Nanobody mutations at a charged, polar site on PagP

This site on PagP, a lipid A palmitoyltransferase from Pandoraea, posed a problem of mixed charge. An acidic helix lay beside strands and loops carrying arginines, lysines, small polar residues and a few hydrophobic groups. A nanobody binding there would have to accommodate both signs of charge and replace the hydrogen bonds that buried groups give up with water. All structures and effects on binding described here were computed, and none was tested experimentally.

Target sequence: MTSLRIAFALASLTPLVAHANDAPGVISTWTGAIADEFREIATEGASELYVPLHTHHLRFAYTSEKIAQYNENPWGLGYGRVLSDGKNGSRMLYAMAFKDSHNDWSPMAGYGRIWNVANAGPVRFGLGYTVFLMSRSDTLGGVPFPAALPLAEAGLGRAAVATAYVPGGKGNGNVLFIFGRYTFGKPG

Starting nanobody: EVQLVESGGGVVQPGGSLRLSCAASGFTLSDYRMYWYRQAAGIERELIATIGSNGYIKYVDSVKGRFTISRDNSENTMYLQMNSLRAEDTGLYYCARERDVTSGLFYWGQGTLVTVSS

Computed backbone of the complex, before any changes:
């Protein structure tokens, strides 16, 4: 479903591959901030691994019987590049895929931002968001669809446990996707 | 121990030039993405320029074409050449290095003051 050529679709939005070779600070005005942002993260960022840990259906929105019908322990893996925003936060480009209990792959790729909003000693707490494209076999016949979700995390050094919240009503949404993040190497 | 020491600040008239230096010790400067920030009175620090370990350079719009970031690996020193200075460039200038990419924590220098006044 997801093409590796889609990951290189930065050129389809800004088809000036040679722009990256220009003298620093001379030309970037027409390529758009999005292309420059993605290029910076991809070239300067550190590699990061994402591991789905749990999918938690909020108990105020679901009955115990309905929750028993869901797989709250997904299998999957993700990879991304993460780069500091130069202040108290970070930015990431990522791809992830997981299997539900029906062995259907749900691939996704996106952009995320998290800002550190509090610390308790060496532990950092962050809030942010992600915007992404996801493909699900039960949605639009597998056609990728866009989404945006809020994020929260608690981290220590190179590791963090993060969650994305899917808002909703009774029996629909109000789900926490919980995943681990681990950062390798140094930037650049 | 990681240390960063800025120098080269001073008083200059509008349109003038200054060259700031950031001497690094305790690490090899060229192995890391390095940053210049400035802080005007009563305002949070503002990122103004970066240079990556692979040489990728980025400026904020307000300084593009006027400021040039560079480094000298033999001296383990980063520079900021500031030309066509304006009153709004007045502030305390810092260099910085990330501690960890995901932590949002940085090593900071003490800062060097740049004053642009007629």
């Amino acid at each position: 479903m997801t093409s590796l050529r889609i990951a290189f679709a930065l050129a389809s939005l800004t088809p000036l591959v040679a722009h990256a070779n220009d003298a620093p600070g001379v030309i970037s005005t027409w390529t758009g901030a999005i292309a420059d942002e993605f290029r910076e993260i991809a070239t300067e960022g550190a590699s990061e691994l994402y591991v789905p840990l749990h999918t938690h259906h909020l108990r105020f929105a679901y009955t115990s019987e309905k929750i028993a019908q869901y797989n709250e322990n997904p299998w999957g893996l993700g990879y991304g590049r993460v780069l500091s925003d130069g202040k108290n936060g970070s930015r990431m480009l990522y791809a992830m895929a997981f299997k539900d209990s029906h062995n259907d792959w749900s691939p996704m790729a996106g952009y995320g931002r998290i800002w550190n909003v509090a610390n308790a000693g060496p532990v950092r707490f962050g809030l942010g968001y992600t915007v992404f494209l996801m493909s699900r076999s039960d949605t639009l016949g597998g056609v990728p669809f866009p989404a945006a979700l809020p994020l929260a995390e608690a981290g220590l050094g190179r590791a963090a446990v993060a969650t994305a919240y899917v808002p909703g009503g009774k029996g629909n949404g109000n789900v926490l996707f919980i995943f681990g993040r681990y950062t390798f190497g140094k930037p650049g | 121990e990681v240390q960063l020491v800025e120098s080269g600040g001073g008083v200059v008239q509008p349109g003038g030039s200054l060259r700031l230096s950031c001497a690094a010790s305790g690490f090899t400067l060229s192995d890391y993405r390095m940053y210049w920030y400035r802080q005007a009175a009563g305002i949070e620090r503002e990122l103004i320029a970066t240079i990556g370990s692979n040489g990728y350079i980025k400026y904020v719009d307000s300084v593009k074409g006027r400021f040039t970031i560079s480094r000298d690996n033999s001296e383990n020193t980063m520079y900021l050449q500031m030309n066509s200075l304006r009153a709004e460039d007045t502030g305390l200038y810092y260099c910085a290095r990330e501690r960890d990419v995901t932590s949002g924590l940085f090593y900071w220098g003490q800062g060097t003051l740049v004053t642009v006044s007629s």

Numbering runs sequentially along each chain and follows no antibody convention. Each mutant was made from, and compared with, the best design up to that point, called the working design.

With R33→N + E98→Y, the modelled interface deteriorated sharply. In CDR1, R33 had formed a salt bridge with target E40 and rested against target L83, although it lay near the like charge of target R91. In CDR3, E98 had hydrogen-bonded to target S84. Losing these polar partners may have mattered, but the mutant could not be placed reliably, so its contacts were unknown.

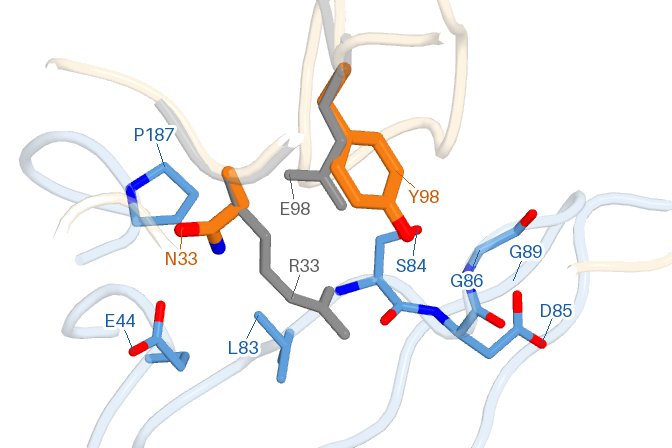
R33→N + E98→Y laid onto the earlier pose near target L83, S84 and P187, with old side chains gray, new ones orange and target residues blue. The close-ups each come from a single predicted structure, whose polar contacts are dashed; the description keeps to bonds found in a majority of the models.

The predicted effect of R33→A + F106→M was negative. Alanine could not keep the salt bridge to target E40, and methionine replaced a CDR3 ring that had lain against target G86 and K87. No dependable binding geometry emerged, and either change could have been responsible.

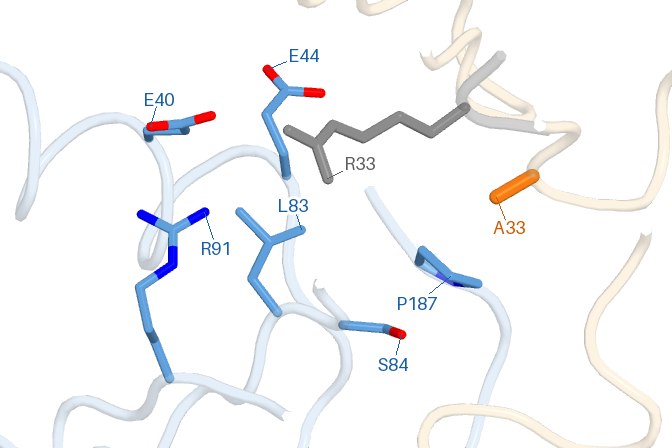
R33→A beside target E40, L83 and R91.

Y32→D + Y56→Q made the modelled interface deteriorate. Y32 in CDR1 had contacted target K186, and Y56 in CDR2 had lain against target E40 and E44 on the helix. Tyrosine rings can cover the aliphatic stems of charged residues, which the smaller replacements perhaps did less well, although the mutant's placement was too uncertain to tell.

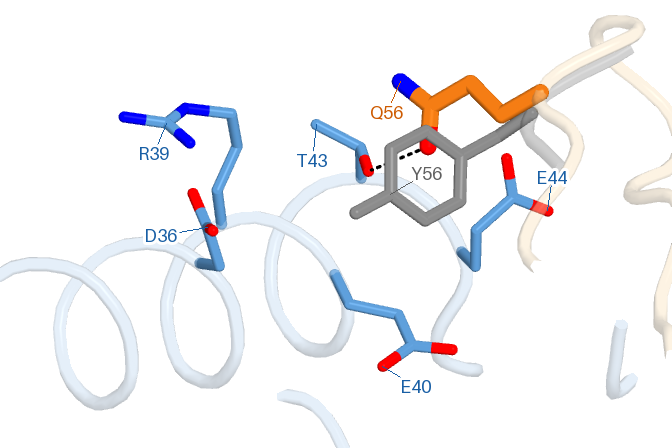
Y56→Q beside target R39, E40, T43 and E44.

For E98→T + D100→Y, both in CDR3, the predicted effect was roughly neutral. T98 lost the hydrogen bond to target S84 and only grazed that residue. Y100 settled against target G157, which the aspartate had scarcely reached, while binder D31 and V101 gained contacts with target K186 and S84, respectively. Gains and losses may have cancelled, and the starting sequence remained the working design.

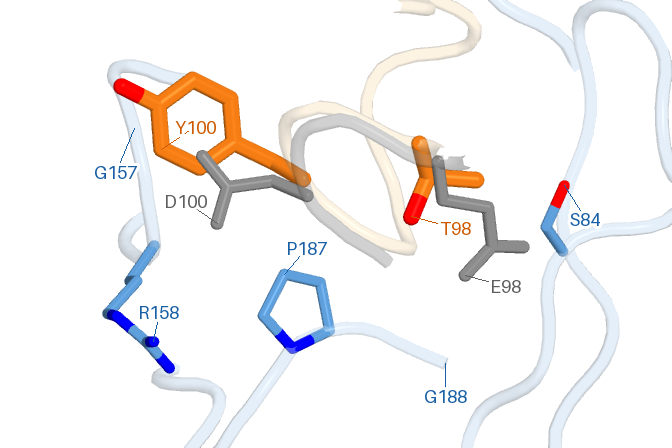
E98→T + D100→Y with target S84, G157, R158 and P187.

With R33→Q, the modelled interface improved. Glutamine gave up the salt bridge to target E40 and only brushed target E44, L83 and S84. Meanwhile, CDR2 engaged the helix more fully: N54 hydrogen-bonded to the backbone of target T43, the G55 backbone bonded to target E44, and Y56 reached target R39. Relief of repulsion from target R91 may have contributed. Asparagine and alanine had removed that charge too, however, so either their shorter side chains or their companion mutations presumably outweighed any such benefit. Q33 was carried forward.

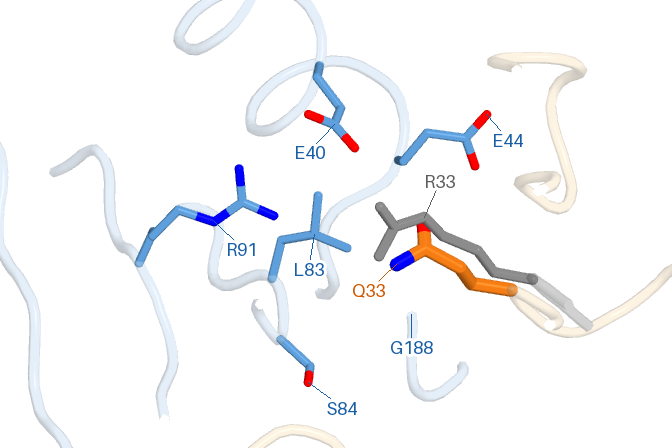
R33→Q among target E40, E44, L83, S84 and R91.

Y56→D + S103→Y had a strongly negative predicted effect. Y56 had stretched across target R39, E40, T43 and E44, hydrogen-bonding to R39, while S103 in CDR3 had made a backbone hydrogen bond with target N116. The mutant had no trustworthy pose. Replacing a broad ring with a carboxylate beside glutamates was a plausible cause, but the added bulk at binder position 103 could also have hurt.

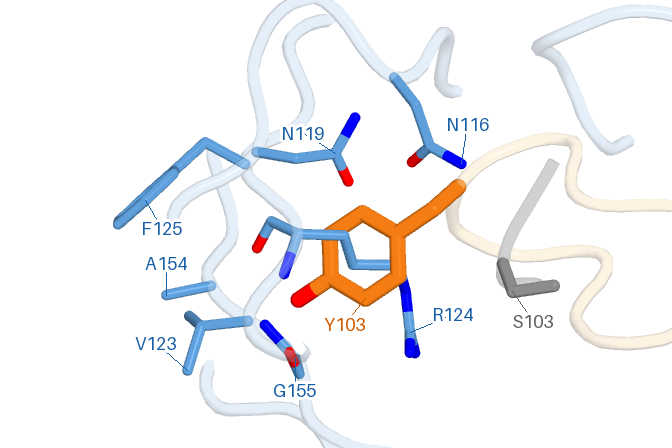
S103→Y laid onto the earlier pose near target N116, N119 and R124.

The modelled interface deteriorated greatly with D31→W + G52→H. D31 in CDR1 had only skimmed target P187, as G52 in CDR2 had target E44. Light contact does not guarantee room for a large ring, and these replacements may have crowded the interface or distorted the loops. Without a reliable model of the mutant complex, the contacts could not explain the result.

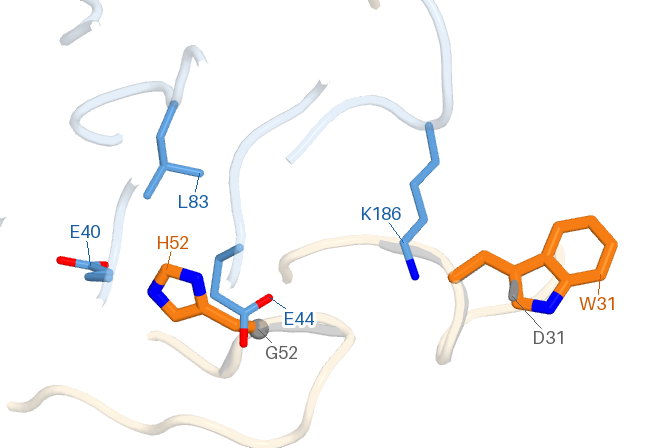
D31→W + G52→H laid onto the earlier pose near target E40, E44, L83 and K186.

For Y56→E + V101→S, the predicted effect was strongly negative. An acid again replaced the ring lying along the acidic helix, while serine removed a hydrophobic CDR3 side chain that had sat against target V82 and T183. Repulsion and lost nonpolar contact were both reasonable suspects, though the mutant's binding geometry remained unresolved.

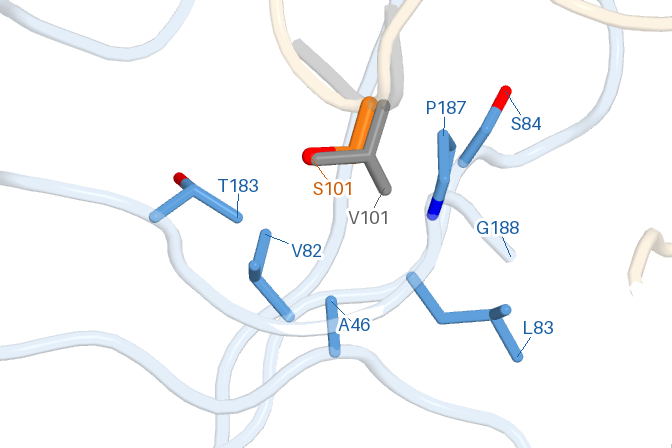
V101→S laid onto the earlier pose near target V82, L83, T183 and P187.

N54→K + K58→R, both in CDR2, improved the modelled interface. K54 traded the hydrogen bond to the backbone of target T43 for contact along T43 and E44, keeping its backbone bond with E44. R58 retained the salt bridge to target E40 and added one to target D85, despite remaining near target R91. Arginine's broad guanidinium group plausibly suited spanning these acids, though neither mutation was tested alone. Elsewhere, binder Q33 and Y35 gained hydrogen bonds to target S84, framework Y37 moved its bond from the backbone of target G86 to that of K87, and binder S103 lost its bond with target N116. Both mutations joined the working design.

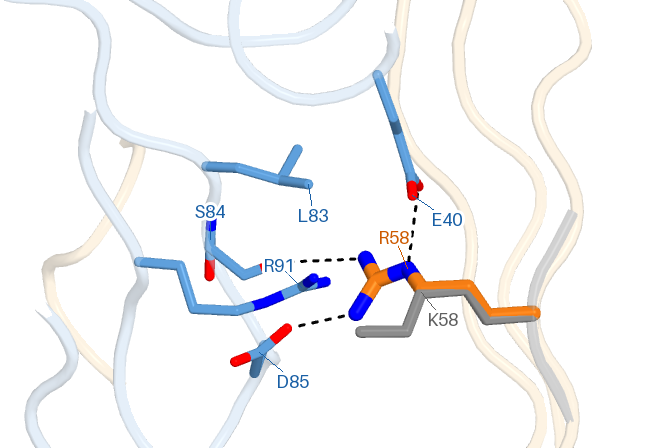
K58→R near target E40, D85 and R91, with the old binder laid onto the new pose.

The predicted effect of Q33→H + R58→N was negative. H33 exchanged the hydrogen bond to the backbone of target S84 for contact with target L83 and G188 and a backbone bond with P187. N58 hydrogen-bonded to target E40 but could not form the salt bridges to E40 and D85. The binder shifted, and its Y35 lost the bond to target S84. A new salt bridge between binder D31 and target K186 apparently did not compensate.

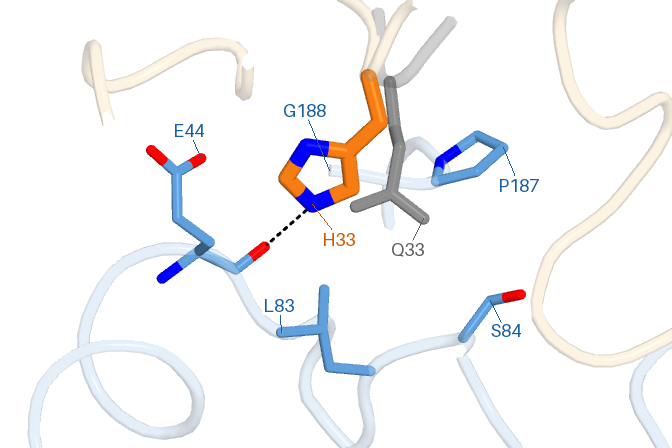
Q33→H with target L83, S84, P187 and G188.

S53→A + Y56→F left the modelled interface essentially unchanged. Each mutation removed a CDR2 hydroxyl. A53 lost the side-chain hydrogen bond to target E44 but kept the backbone one, and F56 covered the same helix residues as tyrosine had. This suggested that the backbone and ring mattered more here than the hydroxyls. Neither mutation was kept.

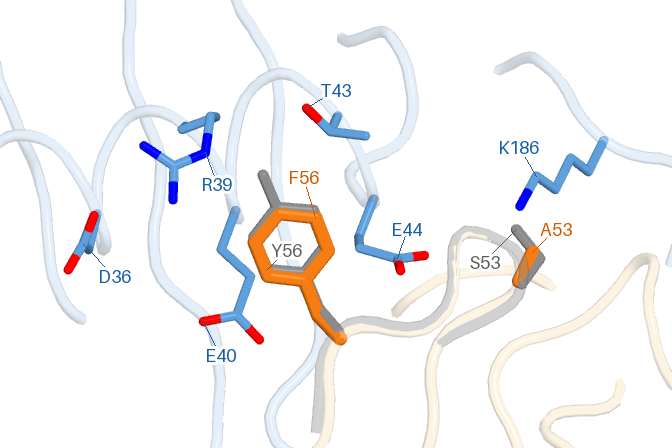
S53→A + Y56→F beside target R39, E40, T43 and E44.

With Y56→F + G104→D, the modelled interface deteriorated. F56 again preserved the helix contacts, which pointed tentatively to the CDR3 change. G104 had lightly touched target K87, whereas D104 lay against target N88. Binder Y37 lost its hold on target K87 and bonded to the G86 backbone instead, and binder D100 lost contact with target R158. The cost may have come from these indirect changes.

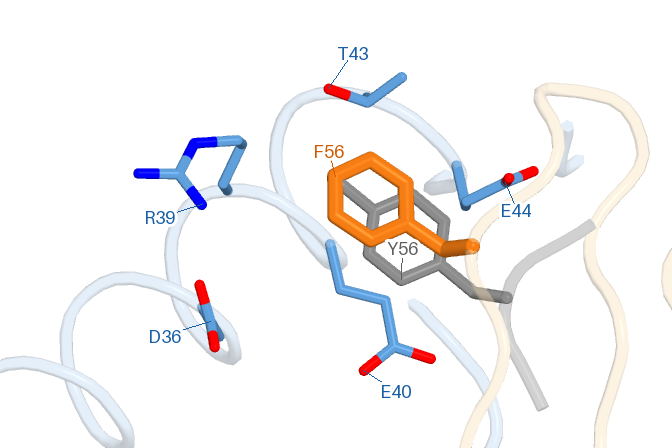
Y56→F near target D36, R39, E40, T43 and E44.

T102→N + G104→H, both in CDR3, had a positive predicted effect. N102 lay against target V82 and T183 but lost the hydrogen bonds that T102 had made with target R124 and T183. Where glycine had offered little, H104 contacted target S84, G89 and R124 and hydrogen-bonded to the backbone of G86. Binder V101 also gained contact with target K186 and P187. A polar ring seemed to fill this space in a way aspartate had not, although the credit belonged to the pair. Both were carried forward.

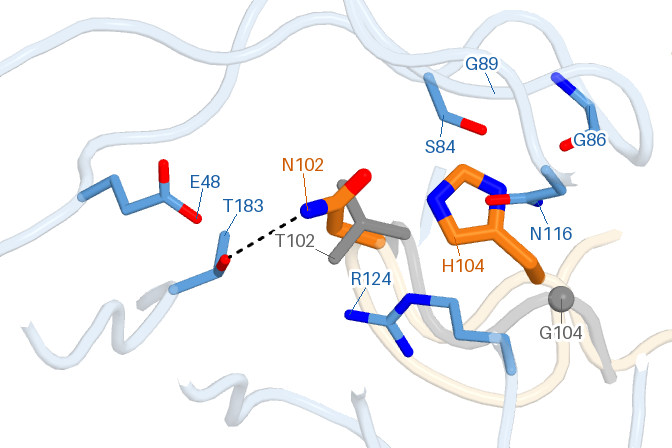
T102→N + G104→H among target S84, G86, G89, R124 and T183.

E98→M caused the modelled interface to deteriorate. Methionine touched target S84 and G188, but the glutamate's hydrogen bond to S84 disappeared, as did the one from binder Y35. Although binder H104 gained contacts around target N119, G121 and P122, this single mutation suggested that nonpolar contact was a poor substitute for the polar network around target S84.

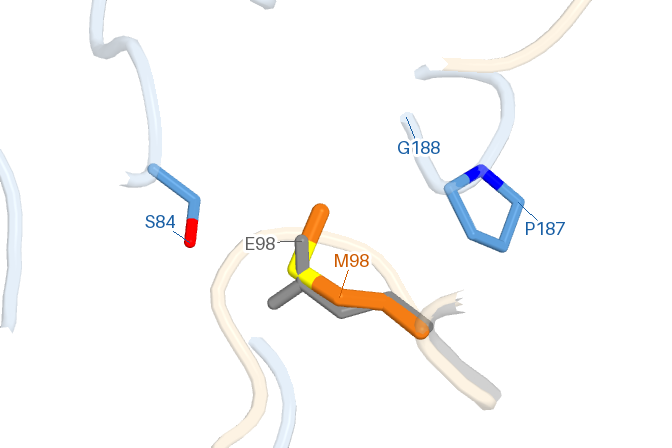
E98→M beside target S84, P187 and G188.

The predicted effect of E98→R + S103→L was strongly negative. R98 still hydrogen-bonded to target S84 and also reached P187 and the backbone of G188. L103 lost the serine's contact with target G157 and only grazed P122 and R124. Binder Q33 and Y35 lost their bonds to target S84, and binder Y37 its bond to target K87. Keeping a local hydrogen bond apparently counted for little when the surrounding network came apart.

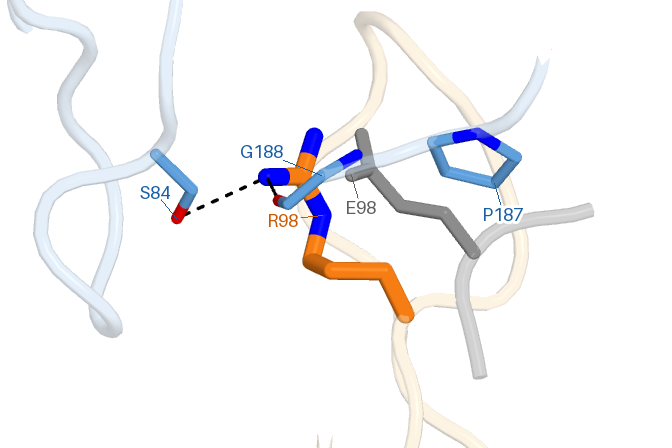
E98→R beside target S84, P187 and G188.

With G55→N + S103→Y, the modelled interface deteriorated. N55 in CDR2 kept the backbone hydrogen bond with target E44, while Y103 left target G157 and made only glancing contact with R124. Its neighbour H104 lost contact with target S84 and the bond to G86, and binder V101 lost target K186. The bulky tyrosine may have disturbed CDR3, though its effect was not isolated.

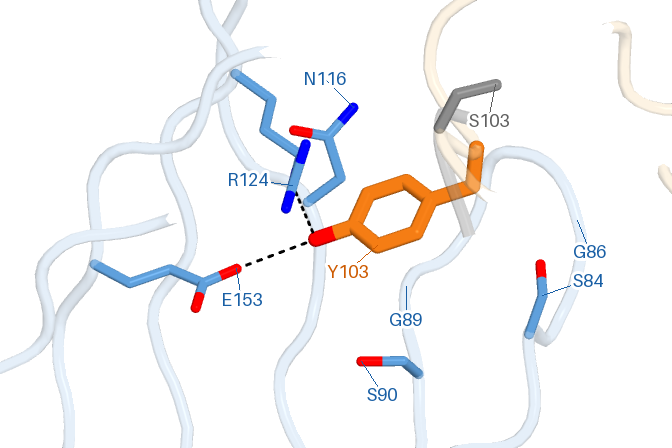
S103→Y near target S84, G86, N116 and R124, with the old binder laid onto the new pose.

The best design overall carried R33→Q + N54→K + K58→R + T102→N + G104→H. Its interface was modelled with confidence and was greatly improved over that of the starting nanobody.

Final sequence: EVQLVESGGGVVQPGGSLRLSCAASGFTLSDYQMYWYRQAAGIERELIATIGSKGYIRYVDSVKGRFTISRDNSENTMYLQMNSLRAEDTGLYYCARERDVNSHLFYWGQGTLVTVSS

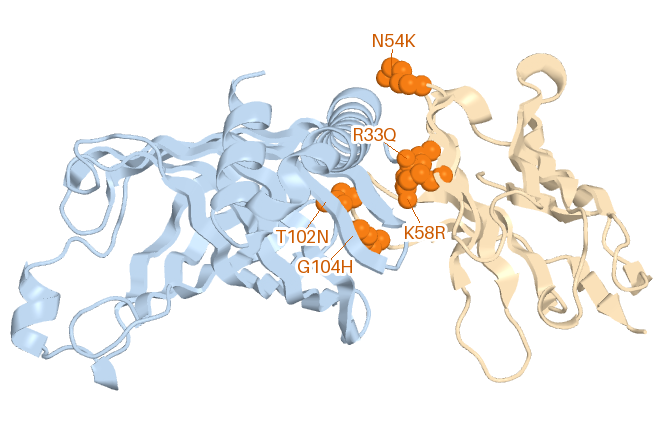
The whole final complex, with the target pale blue, the binder pale orange and side chains that differ from the start as orange spheres.

Along the target's acidic helix, the predictions favored an aromatic ring at binder position 56, with or without its hydroxyl, and backbone hydrogen bonds from binder residues 53 to 56 with target E44. They also favored the pairing of binder K54 with R58, which bridged target E40 and D85. Around target S84, they favored a polar network of binder Q33, Y35 and E98, with neutral glutamine preferred to arginine at 33. Binder Y37, F106 and W108 held target K87 nearby. In CDR3, the favored arrangement combined a hydrophobic V101, N102 against target V82 and T183, a small S103, and the polar ring of H104 reaching the backbone of target G86.

The predictions argued against methionine at binder position 98 and, less certainly because these came in paired mutations, against acids at 56 or 104, bulky residues at 98 or 103, large rings at 31 and 52, and a short neutral residue at 58. New contacts generally did not pay when the hydrogen bonds to target S84 and the adjoining backbone were lost along the way.